# Reading a nanobody's grip on a FadR/GntR family regulator

The target is a FadR/GntR family transcriptional regulator from Streptomyces.

Target sequence: MNSEHNRGNGTGNGESKHHSVLDTLGLEITSGVLEEGRVLTLDTIQERFDVSRTVARETMRLLESKGLVVSRRRVGITVRPTASWQVYDPT

Starting nanobody, the first parent sequence: QVQLVESGGGLVQAGGSLRLSCGASGTPFPPSTMGWYRQASGKQRELVASINILGGTNYADSVKGRFTISRDNAKNTVYLQMNSLKPEDTAVYYCKARIFYYDTGYNYWGQGTQVTVSS

Backbone model:
Amino acid sequence: MNSEHNRGNGTGNGESKHHSVLDTLGLEITSGVLEEGRVLTLDTIQERFDVSRTVARETMRLLESKGLVVSRRRVGITVRPTASWQVYDPT
Amino acid sequence: QVQLVESGGGLVQAGGSLRLSCGASGTPFPPSTMGWYRQASGKQRELVASINILGGTNYADSVKGRFTISRDNAKNTVYLQMNSLKPEDTAVYYCKARIFYYDTGYNYWGQGTQVTVSS
């Protein structure tokens, strides 16, 4: 039985199970629903998906490794549309 | 504007069944936790069942084994299948949804649907 107390007769496919948090947020970012510049805190990810702090942090790390967000200690992650910002170097 | 619309309430004999539905509309953000609460006349509103965005469920002890909560995330809809109904289940049933707009979460309530279980 995976996920501790989940009942799926062991299939735990769980359509939206905690292992799909990365996929959900990734799709929201790449589809534009979660707009560039938006910030998500660790607490929000934990509450929205009802997942542990460890799962939320791993998700943030994976999103950052894919170039979708920038991580900020004690704040969370900020959505980054890398291609758009690097076109002009506006600073 | 966000709206939660309940349906499926009504009058039923003890031992019977009802299925409640609640759809969330008016927002591009899918609900996180959705659930059902009930309030019997003269009593405080109590949790009946809840379901998180990943499908994890929680039930009040008084309904375990008789009620089943489920959701259809494509339709932003939550359901409550109520079997083996008892007169004590008579109440107004309210849908609740928590919806996050980026990093801010809001709770929304439906208008309620009456469930009456006659002996």

Every structure and every binding outcome described here is computed from modeled complexes of the two proteins; none of it has been measured.

## Step 1: F29Y and S32Y

Q: Do the substitutions F29Y and S32Y, made together, make this binder stickier to the target?

A: No, it is predicted to be far less sticky, so the parent sequence stays. Both residues sit in the binder's first CDR loop. In the parent, F29 rests against the target's V33 and S32 against its R48. With two tyrosines the model finds no placement it can trust. The added bulk at 32 and the new hydroxyl at 29 may both fit poorly, but the pair can't be separated.

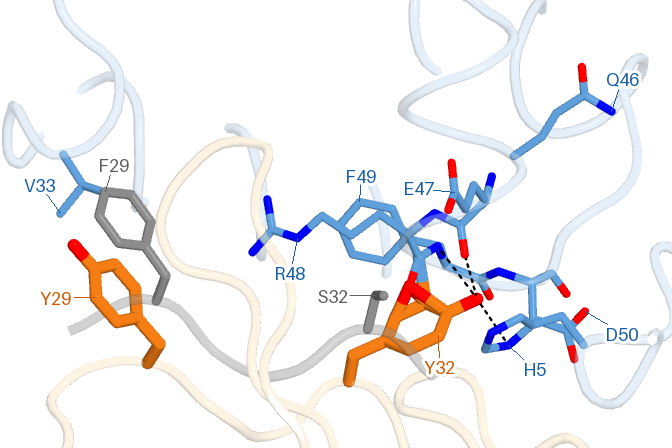
Close-up of F29Y and S32Y near target residues V33, E47, R48 and F49, with the old side chains in gray, the new ones in orange and the target in blue. Only one of the repeated predictions is pictured each time, with dashes for its possible hydrogen bonds; the text goes by what most predictions agree on, which may be fewer bonds.

## Step 2: R98L and Y102F

Q: If R98L and Y102F were made, would you call the result a stronger or weaker binder?

A: Much weaker, by prediction, and the parent is unchanged. Both positions are in the third CDR loop. R98 forms a salt bridge with the target's E47, and Y102 lies against the target's L34 and R38. Leucine has no charge to offer E47, which probably hurts. Phenylalanine keeps the ring but loses the hydroxyl, and its share of the loss is unknown. No reliable pose remains to compare.

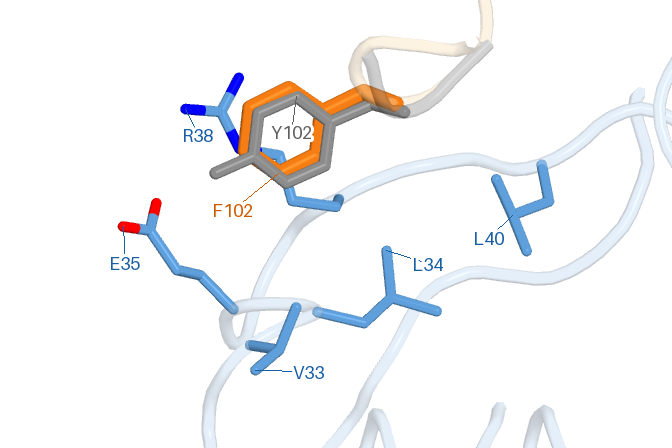
Close-up of Y102F, laid onto the earlier design's pose, near target residues L34, E35 and R38.

## Step 3: F29D and D103S

Q: Would you keep the variant with F29D and D103S or drop it?

A: Drop it; predicted binding suffers badly, and the parent carries on. F29 gives up its greasy contact with the target's V33 for a charged side chain. D103, in the third CDR loop, is a hub: it touches the target's L40, T41 and T44 and hydrogen-bonds to both threonines. Serine is smaller and has less to bond with. Either change could plausibly do harm, and the modeled interface is no longer dependable.

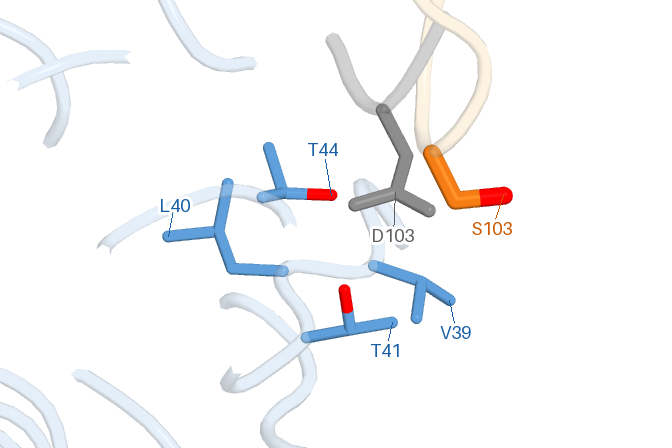
Close-up of D103S near target residues V39, L40, T41 and T44.

## Step 4: N52D

Q: Does N52D make this binder a better binder?

A: No, a much worse one, according to the model, and the parent is kept. N52, in the second CDR loop, packs against the target's D50 and hydrogen-bonds to it. Aspartate is almost the same size but negatively charged, so it probably repels D50. This substitution is made alone, so the predicted loss belongs to it, although the model offers no confident replacement contacts.

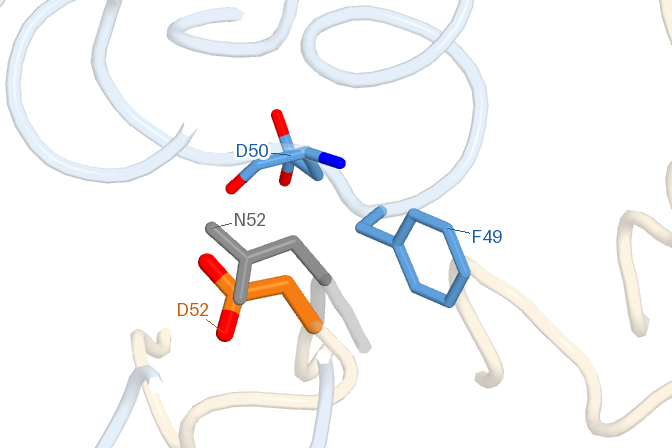
Close-up of N52D near target residues F49 and D50.

## Step 5: D103I

Q: Does D103I make this binder stickier to the target?

A: No, far less sticky, the prediction says, and the parent stands. D103 hydrogen-bonds to the target's T41 and T44, partly through its side chain. Isoleucine's side chain can't form hydrogen bonds, so it likely leaves those polar partners unsatisfied. No credible pose survives to show what it touches instead.

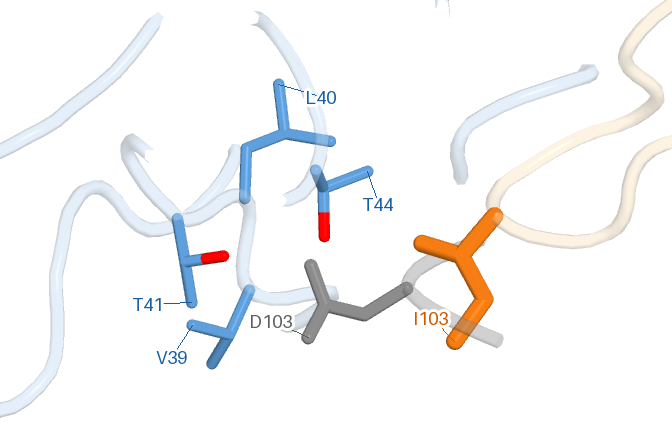
Close-up of D103I near target residues V39, L40, T41 and T44.

## Step 6: I53R and Y102F

Q: If I53R and Y102F were made, would the binder be stronger or weaker?

A: Much weaker, as predicted, so the parent is retained. I53, in the second CDR loop, packs against the target's F49, while Y102 covers L34 and R38 on the target. Arginine swaps a compact greasy side chain for a long charged one, a doubtful match for F49. Y102F is again paired with another change, so its own effect stays hidden, and the model can't place the complex with confidence.

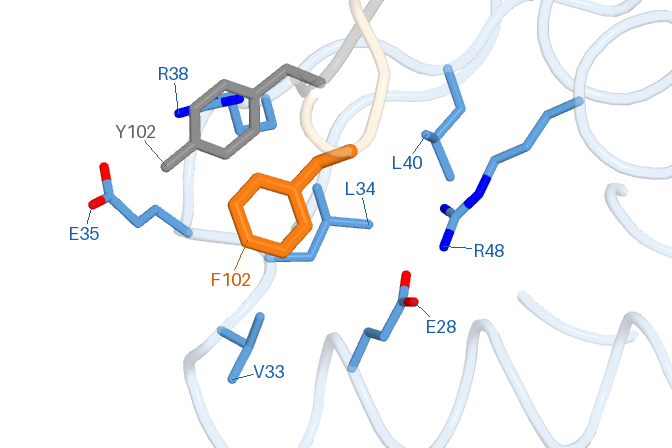
Close-up of Y102F near target residues V33, L34, E35 and R38.

## Step 7: Y102L

Q: Would you keep the Y102L variant or drop it?

A: Drop it; binding is predicted to suffer heavily, and the parent remains. Here position 102 is tested by itself. Leucine is still hydrophobic, but it lacks both the aromatic ring and the hydroxyl that Y102 brings to the target's L34 and R38. Greasiness alone seems not to be enough at this spot. The variant's own contacts can't be read reliably.

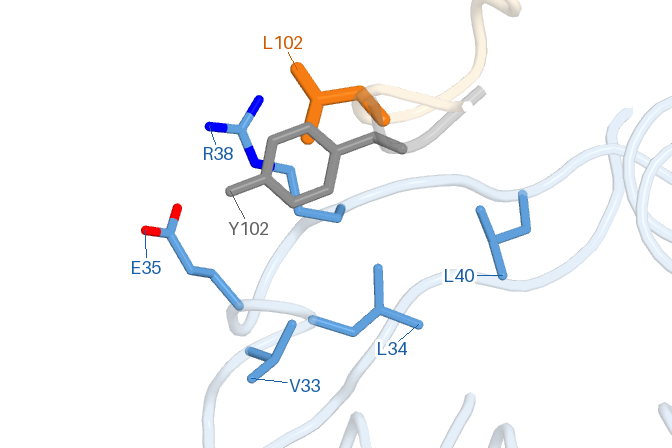
Close-up of Y102L, laid onto the earlier design's pose, near target residues L34, E35 and R38.

## Step 8: Y102R

Q: Is this binder a better one with Y102R?

A: No, it is a much worse one in the predictions, and the parent isn't replaced. Arginine removes the ring that lies against the target's L34 and R38 and puts a positive charge near R38, itself positive. Repulsion is a reasonable guess, though the modeled complex is too uncertain to confirm it.

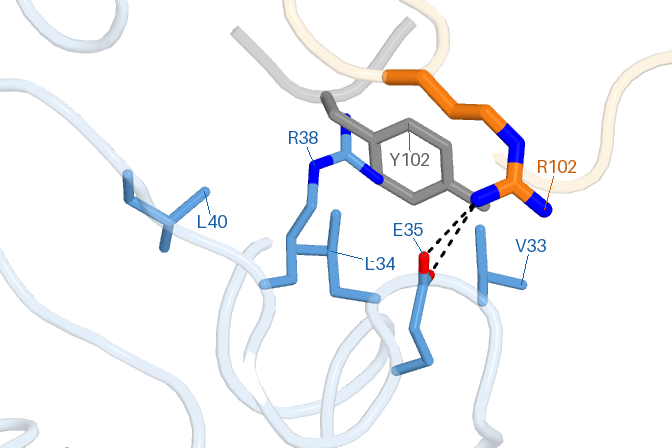
Close-up of Y102R near target residues L34, E35 and R38.

## Step 9: L54Q and R98A

Q: Do L54Q and R98A together make this binder stickier to the target?

A: No, the pair is predicted to be far less sticky, and the parent is untouched. L54, in the second CDR loop, packs against the target's K17; glutamine makes that contact more polar. R98A deletes the charged group that pairs with the target's E47, a likely cost. The two effects can't be told apart, and the model gives no firm binding arrangement.

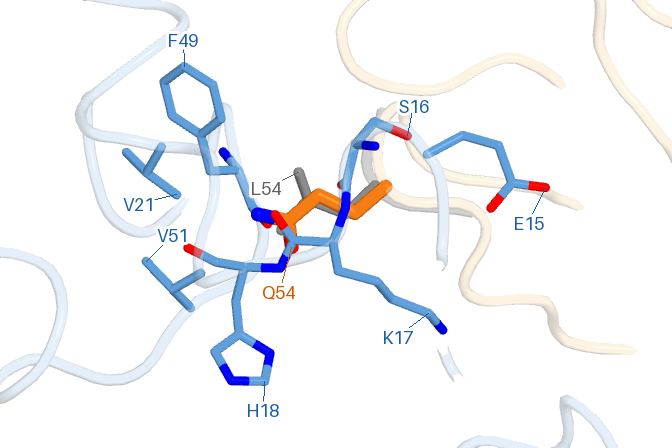
Close-up of L54Q, laid onto the earlier design's pose, near target residues K17, V21 and F49.

## Step 10: I53L and F100S

Q: If I53L and F100S were made, would you expect a stronger or weaker binder?

A: A much weaker one is predicted, and the parent holds its place. I53L is a mild change of shape beside the target's F49. F100S is drastic: in the third CDR loop, F100 spreads over the target's T44, E47 and R48, and serine is too small to cover them. That makes F100S the likelier culprit, but this step doesn't isolate it, and no sound pose is available.

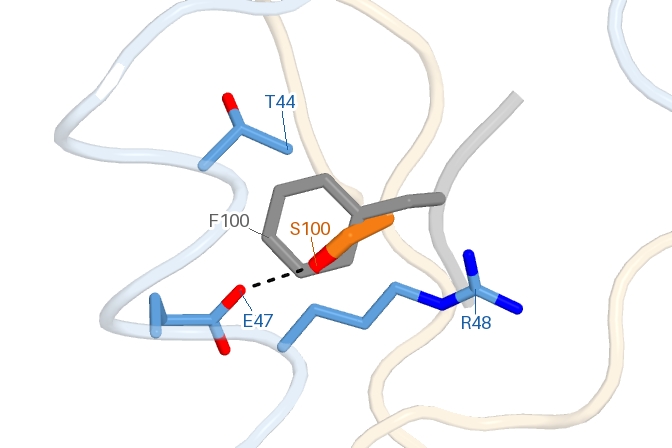
Close-up of F100S near target residues T44, E47 and R48.

## Step 11: Y102M

Q: Would you keep the Y102M variant or drop it?

A: Drop it; predicted binding falls sharply, and the parent stays in use. Methionine is long, flexible and hydrophobic, yet it has no ring or hydroxyl to replace what Y102 presents to the target's L34 and R38. The loss of those features is the probable reason, although the new contacts can't be modeled with assurance.

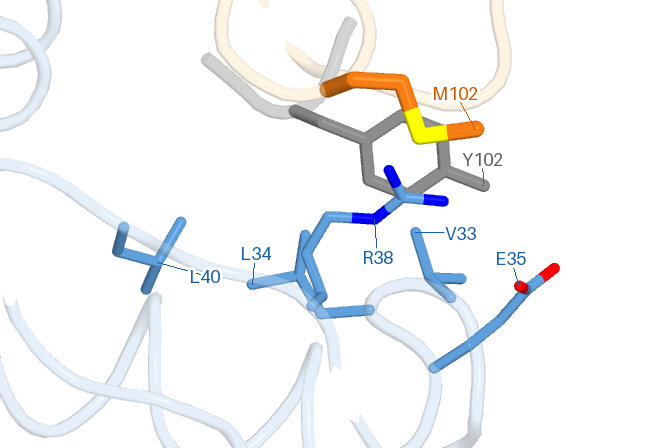
Close-up of Y102M near target residues L34, E35 and R38.

## Step 12: L54I and F100I

Q: Do L54I and F100I make this binder a better binder?

A: No, they make a much worse one by computation, and the parent is preserved. L54I only moves a branch in the side chain facing the target's K17. F100I keeps a hydrophobic group but loses the flat ring that covers the target's T44, E47 and R48. The missing ring may matter more, but the changes arrive together and leave no trustworthy pose.

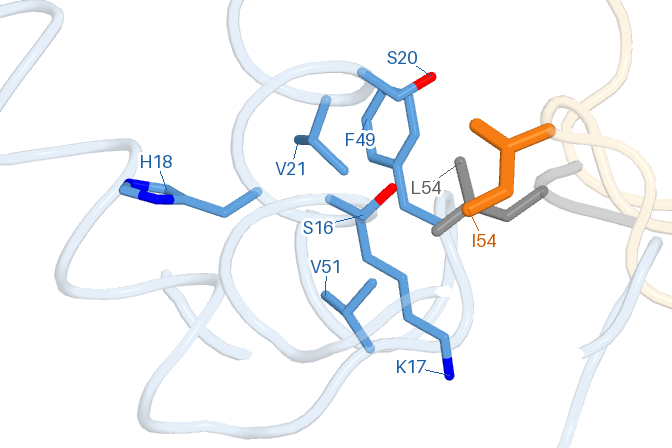
Close-up of L54I near target residues K17, S20, V21 and F49.

## Step 13: I53L and D103N

Q: Do I53L and D103N make this binder stickier to the target?

A: Yes, stickier, by prediction, and the new parent sequence carries L53 and N103. L53 still packs against the target's F49. N103's side chain hydrogen-bonds to the backbone of the target's V39 and T41 and to the side chains of T41 and T44, though D103's own backbone bond to T44 is gone. Nearby, L54 now also touches the target's S20 and V21, and Y102 gains a hydrogen bond to R38. A neutral amide may suit this polar patch better than a charged acid, but the gain belongs to the pair.

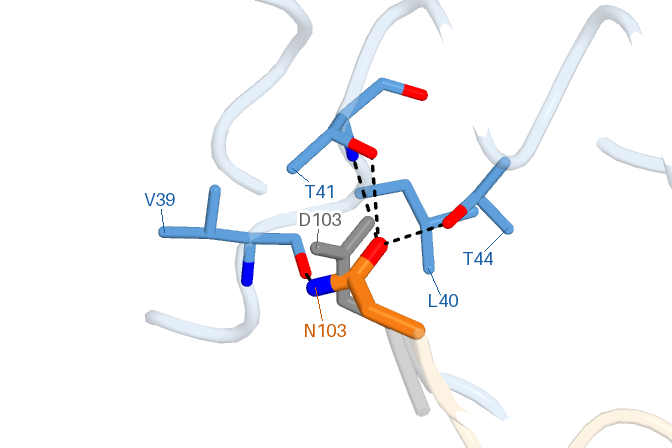
Close-up of D103N near target residues V39, L40, T41 and T44.

## Step 14: P30I

Q: If P30I were made, would you call the result a stronger or weaker binder?

A: Stronger, the model predicts, and I30 joins the parent sequence. P30, in the first CDR loop, only grazes the target's E28 and R48. I30 makes a hydrogen bond from its backbone to R48, and S32 gains one from its side chain to R48's backbone. Proline's backbone is poorer at hydrogen bonding than isoleucine's, which may explain the change. Y102 loses its bond to R38, evidently an affordable price.

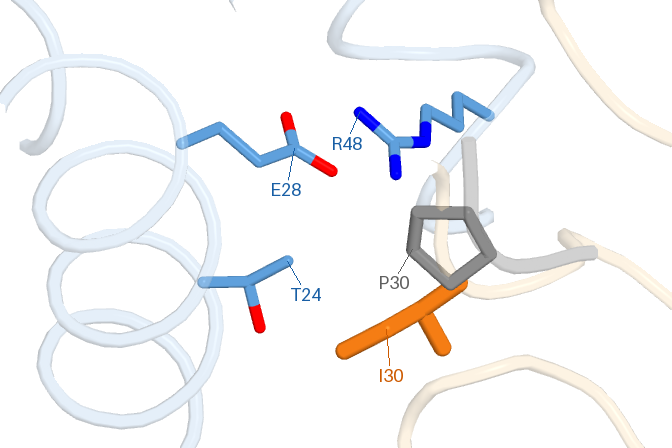
Close-up of P30I near target residues T24, E28 and R48.

## Step 15: L53Q and N103R

Q: Would you keep the variant with L53Q and N103R or drop it?

A: Drop it; binding is predicted to suffer severely, and the parent keeps L53 and N103. This time the contacts are readable. Q53 still packs against the target's F49 and adds a hydrogen bond to R48. R103 touches V39 and T41 and bonds to T44 through its backbone, but N103's side-chain hydrogen bonds are gone, as is I30's backbone bond to R48. Losing that network is a likely reason, with the blame still shared.

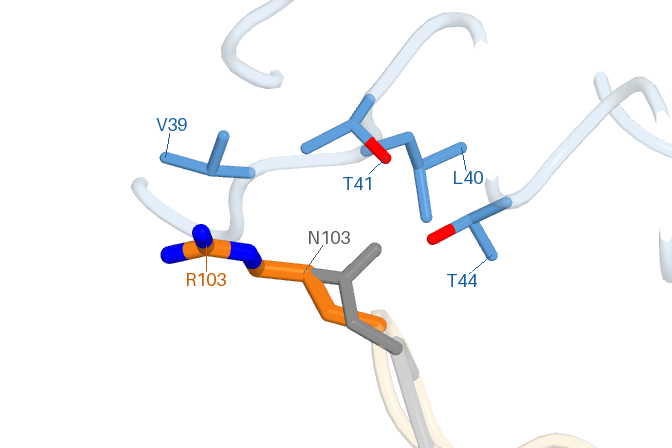
Close-up of N103R near target residues V39, L40, T41 and T44.

## Step 16: L53F and N103G

Q: Do L53F and N103G make this a better binder?

A: No, a much worse one is predicted, and the parent persists. L53F puts a bulkier ring beside the target's F49. N103G removes the whole side chain that bonds to the target's V39, T41 and T44, which probably costs a good deal. The model has no secure pose, so the two can't be weighed separately.

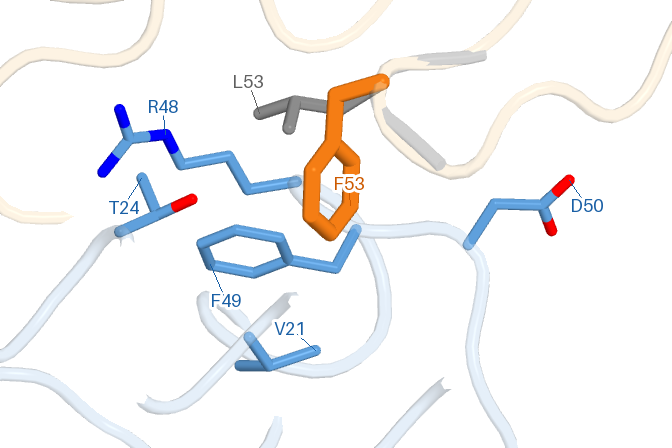
Close-up of L53F, laid onto the earlier design's pose, near target residues V21, R48 and F49.

## Step 17: N52D

Q: Does N52D, now tried on the improved parent, make the binder stickier to the target?

A: No, less sticky, by prediction, and the parent keeps N52. D52 still packs against the target's D50, but the hydrogen bond is replaced by two negative charges close together. Y102 gains a bond to V33's backbone and N103 touches L40, while L54 lets go of S20. The gains apparently don't make up for the repulsion.

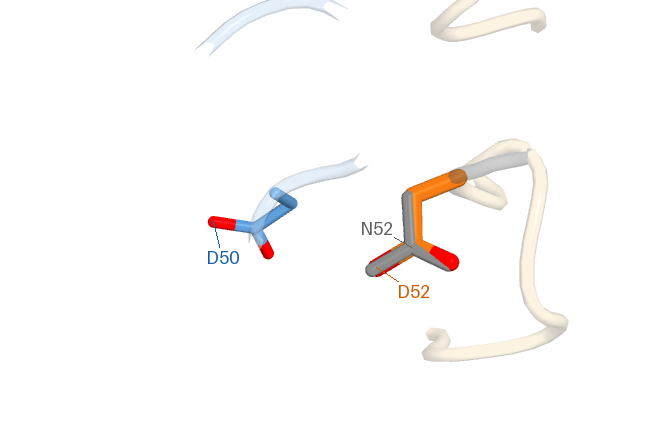
Close-up of N52D near target residue D50.

## Step 18: F29V and L54F

Q: If F29V and L54F were made, would the result be a stronger or weaker binder?

A: Weaker, in the model's prediction, and the parent is not replaced. F29 packs against the target's E28, V33 and L34; the smaller V29 makes only marginal contact. F54 keeps S20 and V21 and reaches F49, but gives up K17. S32 also loses its bond to R48's backbone. The thinner contact at 29 may be the main cost, though the pair leaves this open.

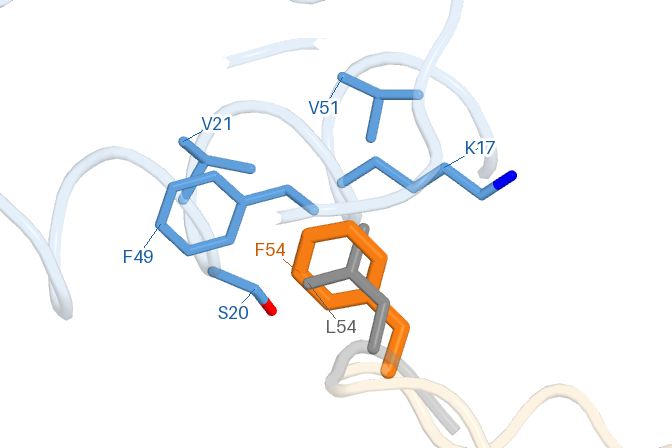
Close-up of L54F near target residues K17, S20, V21 and F49.

## What this target wants from a binder

The best design is the parent that emerges from step 14, carrying P30I, I53L and D103N. It is predicted to bind far better than the starting nanobody.

Final sequence: QVQLVESGGGLVQAGGSLRLSCGASGTPFIPSTMGWYRQASGKQRELVASINLLGGTNYADSVKGRFTISRDNAKNTVYLQMNSLKPEDTAVYYCKARIFYYNTGYNYWGQGTQVTVSS

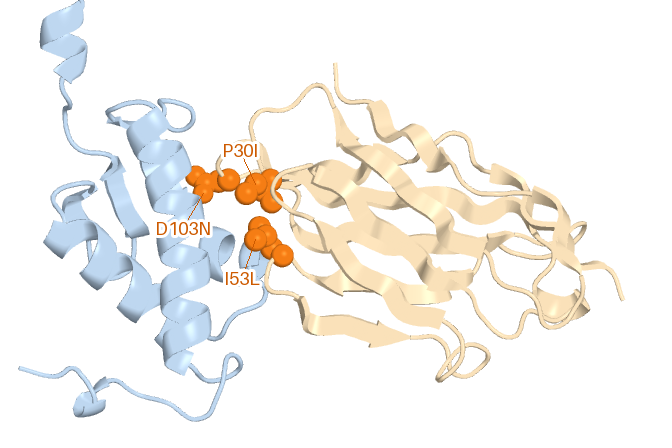
The whole final complex, with the target in pale blue, the binder in pale orange and the side chains that differ from the start as orange spheres.

The predictions favor a polar, uncharged side chain at binder position 103, facing the target's V39, T41 and T44. Asparagine does well there alongside I53L; isoleucine fails alone, and serine, arginine and glycine fail in pairs. At 102 they favor tyrosine: leucine, arginine and methionine each fail alone, while phenylalanine is never tested by itself. At 52 they favor asparagine and warn against a negative charge beside the target's D50.

Position 30 benefits from isoleucine over proline. Other lessons are more tentative, because the substitutions came in pairs. The predictions lean toward an aromatic residue at 29 and 100, arginine at 98 to meet the target's E47, and leucine at 53 and 54 against F49 and the K17, S20 and V21 patch. They also suggest leaving S32 small, where it can bond to R48's backbone.